Substitutions in a minibinder against an Adlercreutzia hydrolase

The binder covers a mostly helical surface of an alpha/beta fold hydrolase from Adlercreutzia, where aromatic and other nonpolar side chains lie among lysines and arginines. The binder has 78 residues and meets this surface mainly with its second helix and several strands.

Target sequence: MLVGQSMGGYVAQVFDVLFPGRARGIVSVDSAPLGRDYYKRWELACLPFVTRMFYLYPWETLKKTSAEGNAATPEGRAIMSSILAGYEKDEYCRLSAHGFAMLADVVRSDEYAEPTAALVLIVGELDRTGFIRKYNELWSARTGLPIRWIEGAAHNANADNPAAVNAVIEEALAGGN

Starting binder sequence: QDYPLYIEIDIDVYSYNPEMIDYLLEMLDDFNDPLAKDGFNLQVKIYKDDDVIVVIVYLVKDGEIKNRVEFDIDLYDD

Backbone model:
């Protein structure tokens, strides 16, 4: 069972396509599908815009905005703030840019469209990052899989409401047949 | 002046891809909000140059440009 939040979710999908049968399931947390036809061309072209805007920001504003944008709860925001304090601005911006560039490249290749492992879709109810909600709604519609909405959680649902996320994971492990 | 998002956009850009422009405008508004709390604002120019849409974003405080970024969106790859 692979569990991936955001970028970790598309890494898990790539792994399953490259090594079919090795993972029994993928739990996608606030992530996105990798099939090319989920994305309009201009949506992919706009992904670098986000990270260029990060570079524009004063670092203290960027850290606060990132923590508040990625988490909705005081506990989740404290976790995000602690993680961000471990970075310099240029590091954070470069890692973010790499993540969005990898997503764009992987999707454009159309080589990683659908994993073969069993899929669980988790999305924070308050996640407003980019098109994450739209892509998960399309993913759900096309696969027939329900979205497991996490109450009170934003983009980092595992930090905002670990109990609810863990319950979904435990359910998936128990019912993995 | 009081934390306004200012966007200068050529009419032919909007009509070329209204959905993309609406998305960019919405994101720019969202990006401006936390900056406004710290006394900054964004000033933005969007125009078409040959086969690209050029977006220039200025970070402004107290009437002074503090930082600037530019990015191009390629029209012919769509």
């Amino acid at each position: 069972m692979l569990v991936g939040q955001s970028m970790g979710g598309y890494v898990a999908q790539v792994f399953d396509v490259l090594f079919p049968g090795r993972a029994r399931g993928i739990v996608s947390v606030d992530s996105a599908p990798l099939g090319r036809d989920y994305y309009k061309r201009w949506e992919l072209a706009c992904l670098p815009f986000v990270t260029r805007m990060f570079y524009l920001y004063p670092w203290e504003t960027l850290k606060k905005t990132s923590a508040e944008g990625n988490a909705a709860t005081p506990e989740g925001r404290a976790i995000m703030s602690s993680i961000l304090a471990g970075y310099e601005k240029d590091e954070y911006c470069r890692l973010s840019a790499h993540g969005f560039a990898m997503l764009a490249d992987v999707v454009r290749s159309d080589e990683y469209a659908e994993p073969t492992a069993a899929l669980v879709l988790i999305v924070g109810e308050l996640d407003r990052t980019g098109f994450i909600r739209k892509y998960n709604e399309l993913w759900s519609a096309r696969t027939g899989l329900p979205i497991r909405w996490i109450e009170g959680a934003a983009h980092n649902a595992n930090a905002d409401n670990p109990a609810a996320v863990n319950a979904v994971i435990e359910e998936a492990l128990a019912g993995g047949n | 002046q009081d934390y306004p998002l200012y966007i200068e956009i050529d009419i032919d850009v909007y009509s070329y891809n209204p959905e993309m422009i609406d998305y960019l405008l919405e994101m720019l508004d969202d990006f401006n909000d936390p900056l406004a709390k710290d006394g900054f604002n964004l000033q933005v120019k969007i125009y078409k140059d040959d086969d690209v849409i050029v977006v220039i974003v200025y970070l402004v405080k107290d009437g002074e440009i503090k930082n600037r970024v530019e990015f191009d969106i390629d029209l012919y790859d769509d």

All structures and binding outcomes here are computed, and none has been tested by experiment.

Q: In round 1, will glutamate in place of Tyr16 let the binder engage the target more strongly?

A: No, it is predicted to bind about as strongly. Neither residue makes steady contact with the target from this position in the first helix, which probably explains the tolerance. The starting design remains the running best.

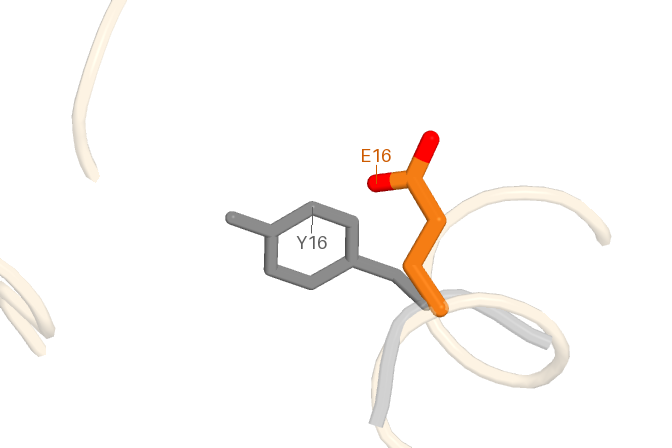
Glutamate (orange) in place of binder Tyr16 (gray), with no target residue (blue in close-ups) near enough to draw. These views use one predicted model apiece and draw its polar contacts as dashes; the text counts only contacts that most of the models share.

Q: What is the verdict in round 2 on phenylalanine in place of binder Leu59?

A: Strongly detrimental, by prediction. On the third strand, leucine rests against target Leu56 and Pro58, while phenylalanine keeps only Leu56. Binder Asn67 also loses its hydrogen bond to the target's Leu56 backbone, suggesting that the ring disturbs a close fit. Leucine stays.

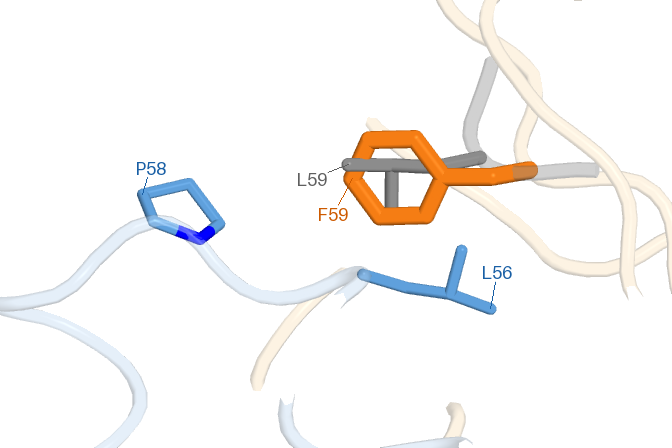
Phenylalanine in place of binder Leu59, with target Leu56 and Pro58.

Q: In round 3, how does isoleucine in place of binder Met20 change affinity?

A: It probably leaves predicted affinity unchanged. Methionine, on the second helix, touches target Trp42 and Cys46. Isoleucine reaches only Trp42, but binder Tyr23 picks up Cys46, perhaps compensating. Methionine stays.

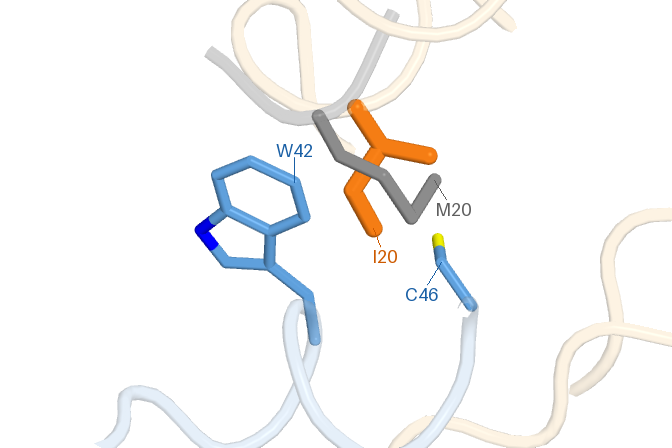
Isoleucine in place of binder Met20, with target Trp42 and Cys46.

Q: For round 4, assess whether tryptophan in place of binder Leu59 damages binding.

A: It does; predicted binding suffers greatly. Tryptophan retains leucine's contacts with target Leu56 and Pro58, but binder Phe40 loses Pro58, and binder Asn67 again loses its bond to Leu56. Both aromatic replacements seem too bulky for their neighbours, and leucine remains.

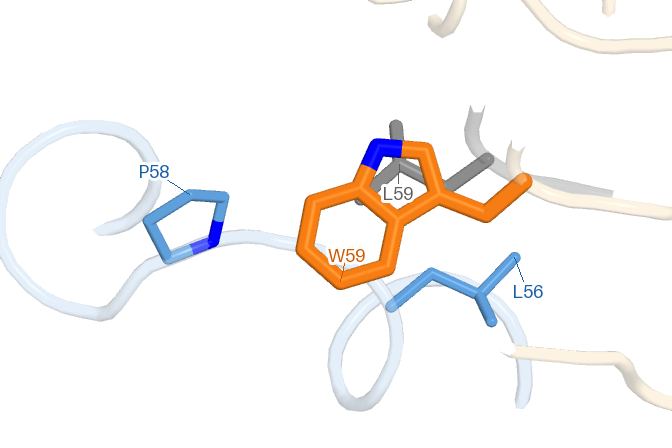
Tryptophan in place of binder Leu59, with target Leu56 and Pro58.

Q: In round 5, will serine in place of Phe71 let the binder engage the target more strongly?

A: Yes, more strongly in the prediction. Phenylalanine on the fourth strand lies against target Phe49 and Arg52, while serine touches only Phe49. Elsewhere, binder Asp78 gains salt bridges to target Arg36 and Arg108. Removing the ring may let this end of the binder settle better, though the contacts do not establish the cause. Ser71 joins the running best.

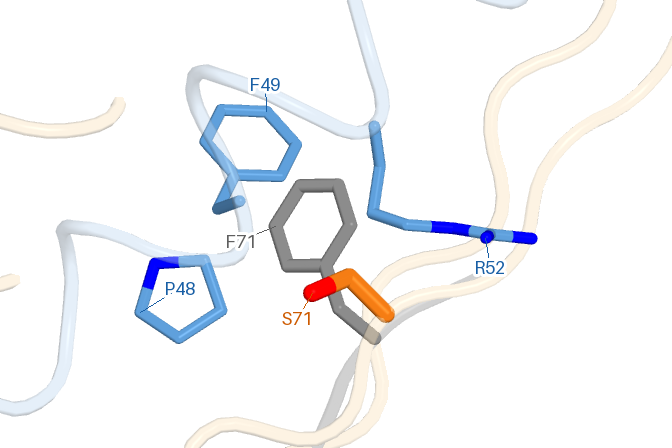
Serine in place of binder Phe71, with target Pro48, Phe49 and Arg52.

Q: What is the verdict in round 6 on phenylalanine in place of binder Leu35?

A: Detrimental, as modelled. Leucine on the second helix touches target Tyr57, and phenylalanine adds target Thr61, Leu62 and Thr65. However, Tyr57 loses its contact with binder Pro34 and its hydrogen bond to the backbone of binder Phe31. The ring may gain its reach at the expense of the helix's fit, and leucine stays.

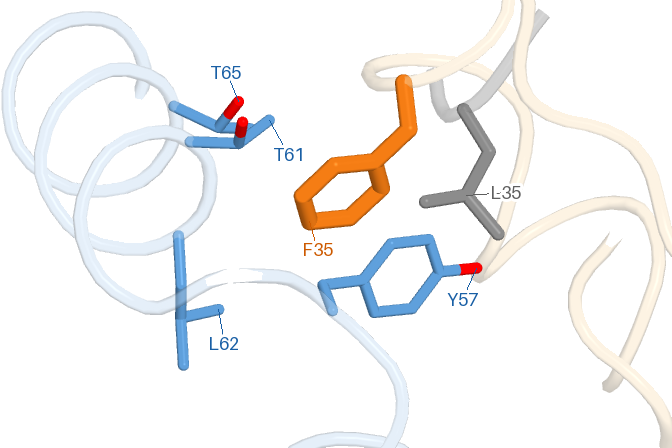
Phenylalanine in place of binder Leu35, with the old binder overlaid on the new pose beside target Tyr57, Thr61, Leu62 and Thr65.

Q: In round 7, how does alanine in place of binder Met20 change affinity?

A: Affinity is expected to stay about the same. Alanine keeps target Trp42 and gives up Cys46, so methionine's length appears dispensable. The running best is unchanged.

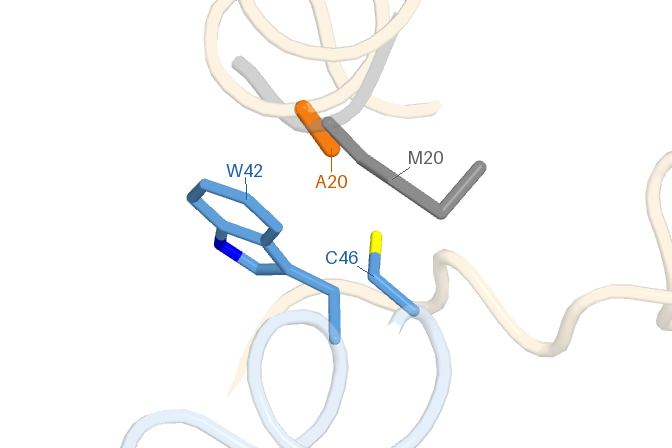
Alanine in place of binder Met20, with target Trp42 and Cys46.

Q: For round 8, assess whether asparagine in place of binder Asp78 damages binding.

A: It doesn't; predicted binding is stable. The terminal aspartate forms salt bridges with target Arg36, Arg41 and Arg108, while neutral asparagine only hydrogen-bonds to Arg108. Charge pairs at a chain end may be worth little because water competes for them. Aspartate stays.

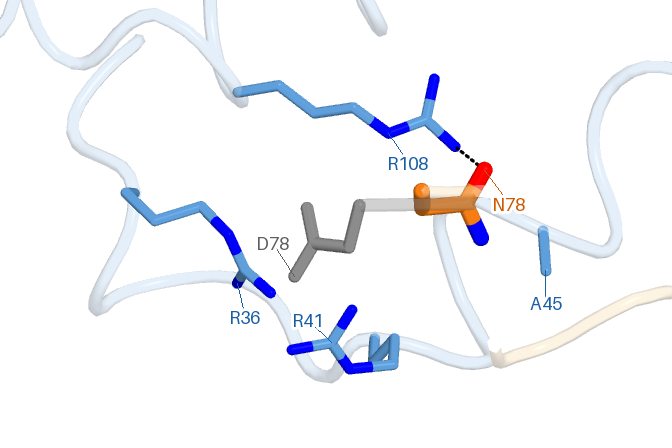
Asparagine in place of binder Asp78, with target Arg36, Arg41, Ala45 and Arg108.

Q: In round 9, will glutamate in place of Asp78 let the binder engage the target more strongly?

A: No, about as strongly, by prediction. The longer acid keeps the salt bridges to target Arg36 and Arg41 and simply rests against Arg108. The exact pairing again seems unimportant, and the substitution is not kept.

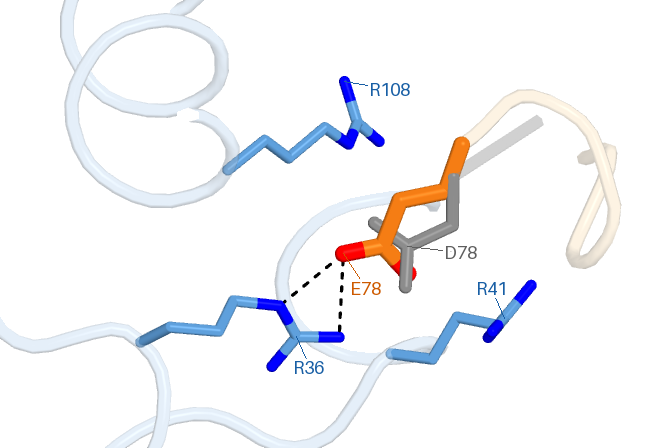
Glutamate in place of binder Asp78, with target Arg36, Arg41 and Arg108.

Q: What is the verdict in round 10 on glutamate in place of binder Asp77?

A: Neutral, as computed. Either acid in this loop only grazes target Arg108, and binder Asp78 loses its salt bridge to target Arg41 at no evident cost. Asp77 remains.

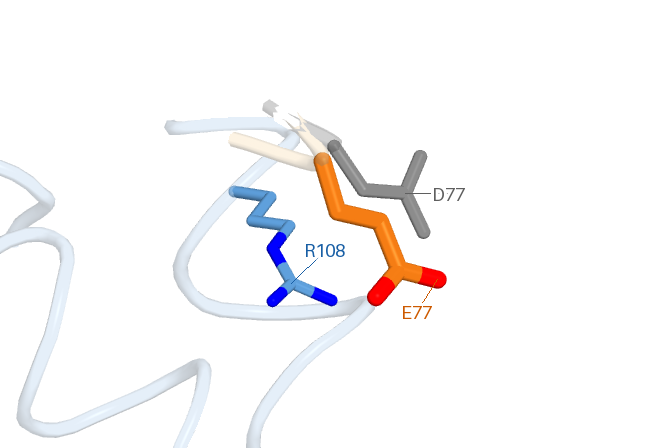
Glutamate in place of binder Asp77, with target Arg108.

Q: In round 11, how does tryptophan in place of binder Val55 change affinity?

A: It is predicted to lower affinity sharply. Both residues touch target Phe49 from the third strand, but with tryptophan, binder Ser71 loses Phe49 and binder Ile73 loses target Cys46. The large indole probably crowds the side chains gathered around Phe49. Valine stays.

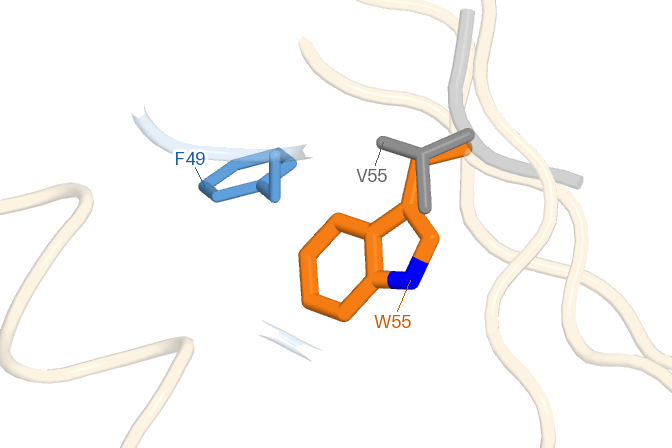
Tryptophan in place of binder Val55, with target Phe49.

Q: For round 12, assess whether isoleucine in place of binder Asn67 damages binding.

A: It does; modelled binding suffers severely. From the fourth strand, asparagine hydrogen-bonds to the backbone of target Tyr55 and Leu56. Isoleucine still touches Leu56, but its side chain cannot form those bonds, likely leaving polar backbone groups without partners. Asparagine is retained.

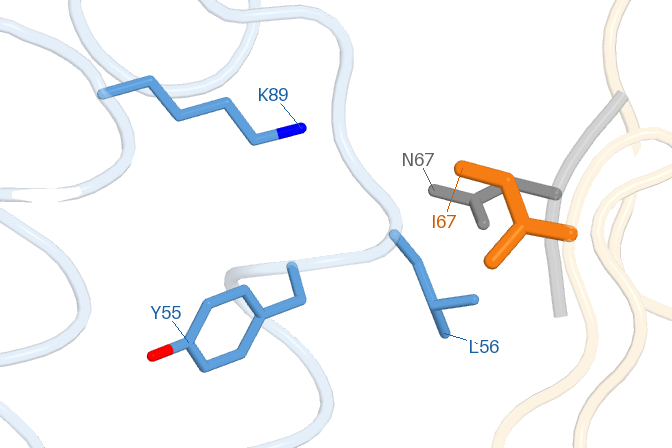
Isoleucine in place of binder Asn67, with target Tyr55, Leu56 and Lys89.

Q: In round 13, will phenylalanine in place of Glu19 let the binder engage the target more strongly?

A: No, it is predicted to bind less strongly. Glutamate on the second helix lies against target Lys40 and Trp42 and pairs with the lysine's charge. Phenylalanine finds no lasting contact, which plausibly explains the decline. Glutamate stays.

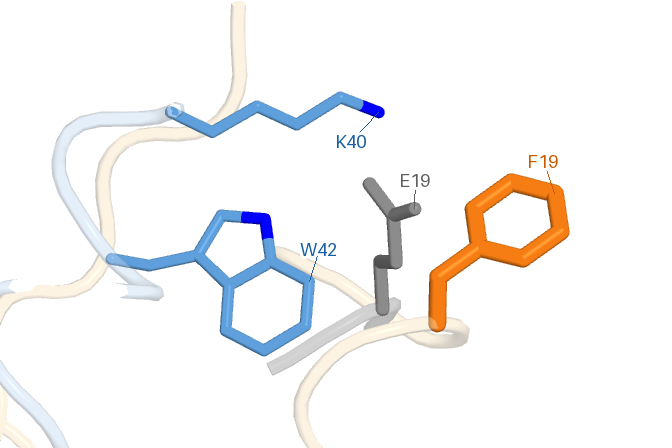
Phenylalanine in place of binder Glu19, with target Lys40 and Trp42.

Q: What is the verdict in round 14 on asparagine in place of binder Tyr23?

A: Neutral, by prediction. Both residues reach target Trp42 and Phe131 from the second helix, so an aromatic ring seems unnecessary even beside these aromatic partners. The running best keeps tyrosine.

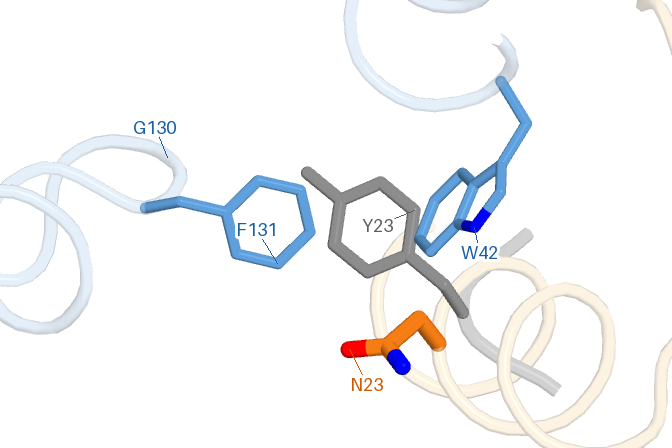
Asparagine in place of binder Tyr23, with target Trp42, Gly130 and Phe131.

Q: In round 15, how does methionine in place of binder Arg68 change affinity?

A: It probably leaves computed affinity unchanged. Either residue at this fourth-strand position merely brushes target Leu56, so the charge likely matters little to the interface. Arginine stays.

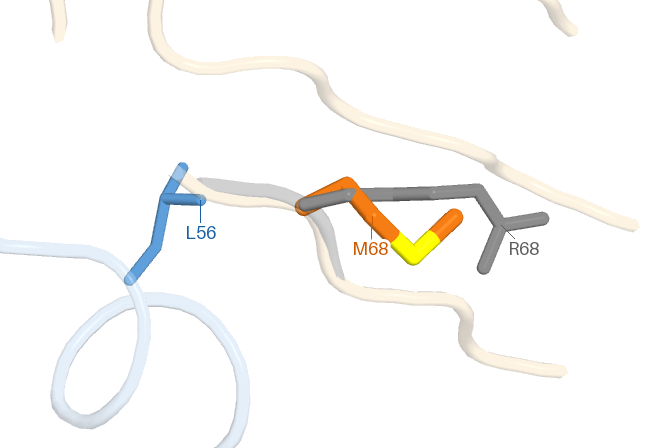
Methionine in place of binder Arg68, with target Leu56.

Q: For round 16, assess whether phenylalanine in place of binder Met20 damages binding.

A: It doesn't; binding is expected to hold steady. The ring touches target Trp42 and Cys46 as methionine does. With small, branched and aromatic replacements faring alike, size seems unimportant here. Methionine remains.

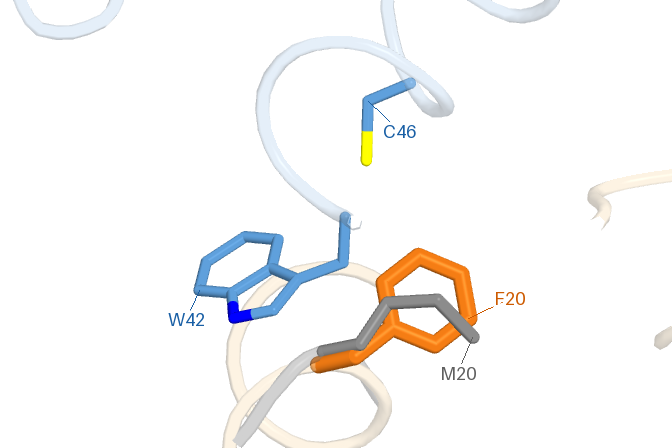
Phenylalanine in place of binder Met20, with target Trp42 and Cys46.

Q: In round 17, will glutamine in place of Pro34 let the binder engage the target more strongly?

A: Yes, more strongly, as modelled. Proline on the second helix rests against target Tyr57, whereas glutamine hydrogen-bonds to it and touches target Thr65. Binder Asp38 gains a salt bridge to target Lys64, although the backbone of binder Phe31 loses its bond to Tyr57. The new polar contacts may help, as may removing a proline from a helix. Gln34 joins the running best.

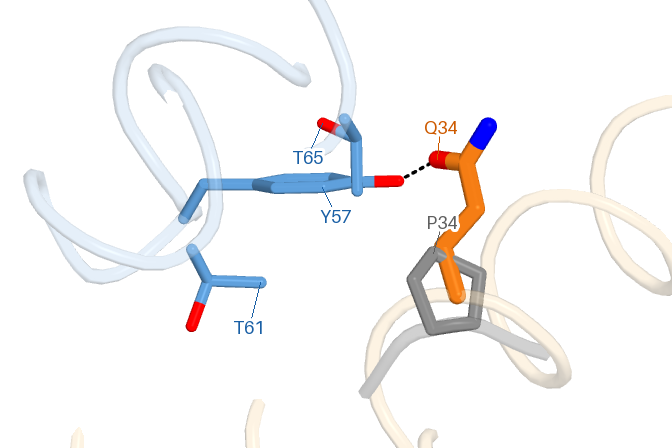
Glutamine in place of binder Pro34, with target Tyr57, Thr61 and Thr65.

Q: What is the verdict in round 18 on methionine in place of binder Glu19?

A: Detrimental, by prediction. Methionine still touches target Trp42 but loses glutamate's hydrogen bond to it and the salt bridge to target Lys40. Both nonpolar replacements fare worse, suggesting that these polar interactions matter. Glutamate stays.

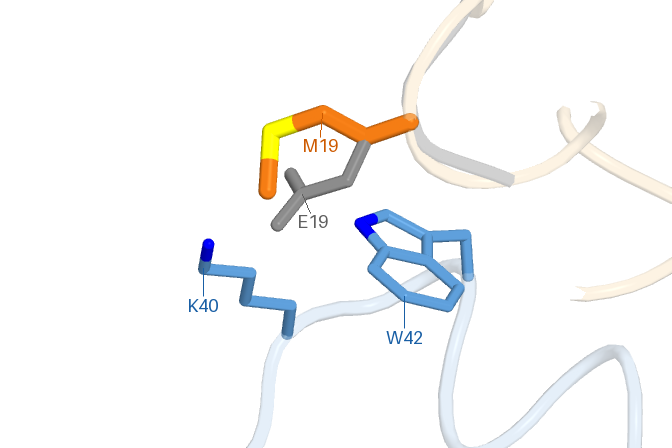
Methionine in place of binder Glu19, with target Lys40 and Trp42.

The best design overall carries serine in place of Phe71 and glutamine in place of Pro34, and its predicted binding is far better than that of the starting design.

Final binder sequence: QDYPLYIEIDIDVYSYNPEMIDYLLEMLDDFNDQLAKDGFNLQVKIYKDDDVIVVIVYLVKDGEIKNRVESDIDLYDD

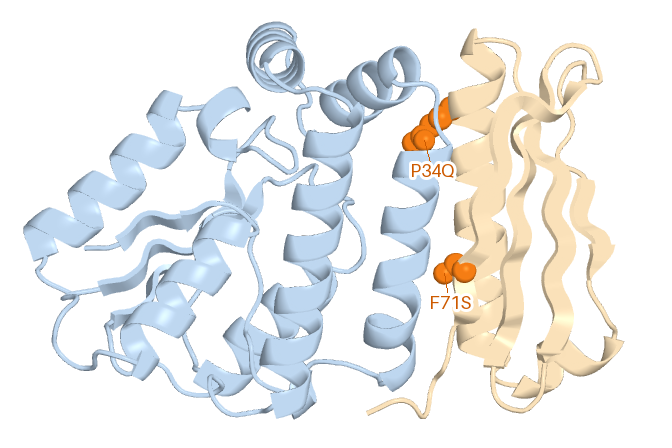
The final complex, with the target pale blue, the binder pale orange and the side chains that differ from the start as orange spheres.

Against this target, the predictions favor a closely fitted nonpolar centre over target Phe49, Met53, Leu56, Tyr57 and Pro58. Binder Leu35, Val55 and Leu59 are best left as modest aliphatic residues, since every aromatic replacement tried there fares worse, and position 71 does better with serine than with phenylalanine. Binder Leu24, Met27, Leu28, Phe31 and Val57 also line this centre, though their preferences are untested.

Around it, the predictions favor well-placed polar groups on the binder: Asn67 for the target backbone at Tyr55 and Leu56, Glu19 for target Lys40 and Trp42, and Gln34 for target Tyr57. Binder positions 16, 20, 23, 68, 77 and 78 tolerate the substitutions tried without benefiting from them. The changes to avoid are added bulk in the centre, even when it adds contacts, and nonpolar side chains in place of Glu19 or Asn67.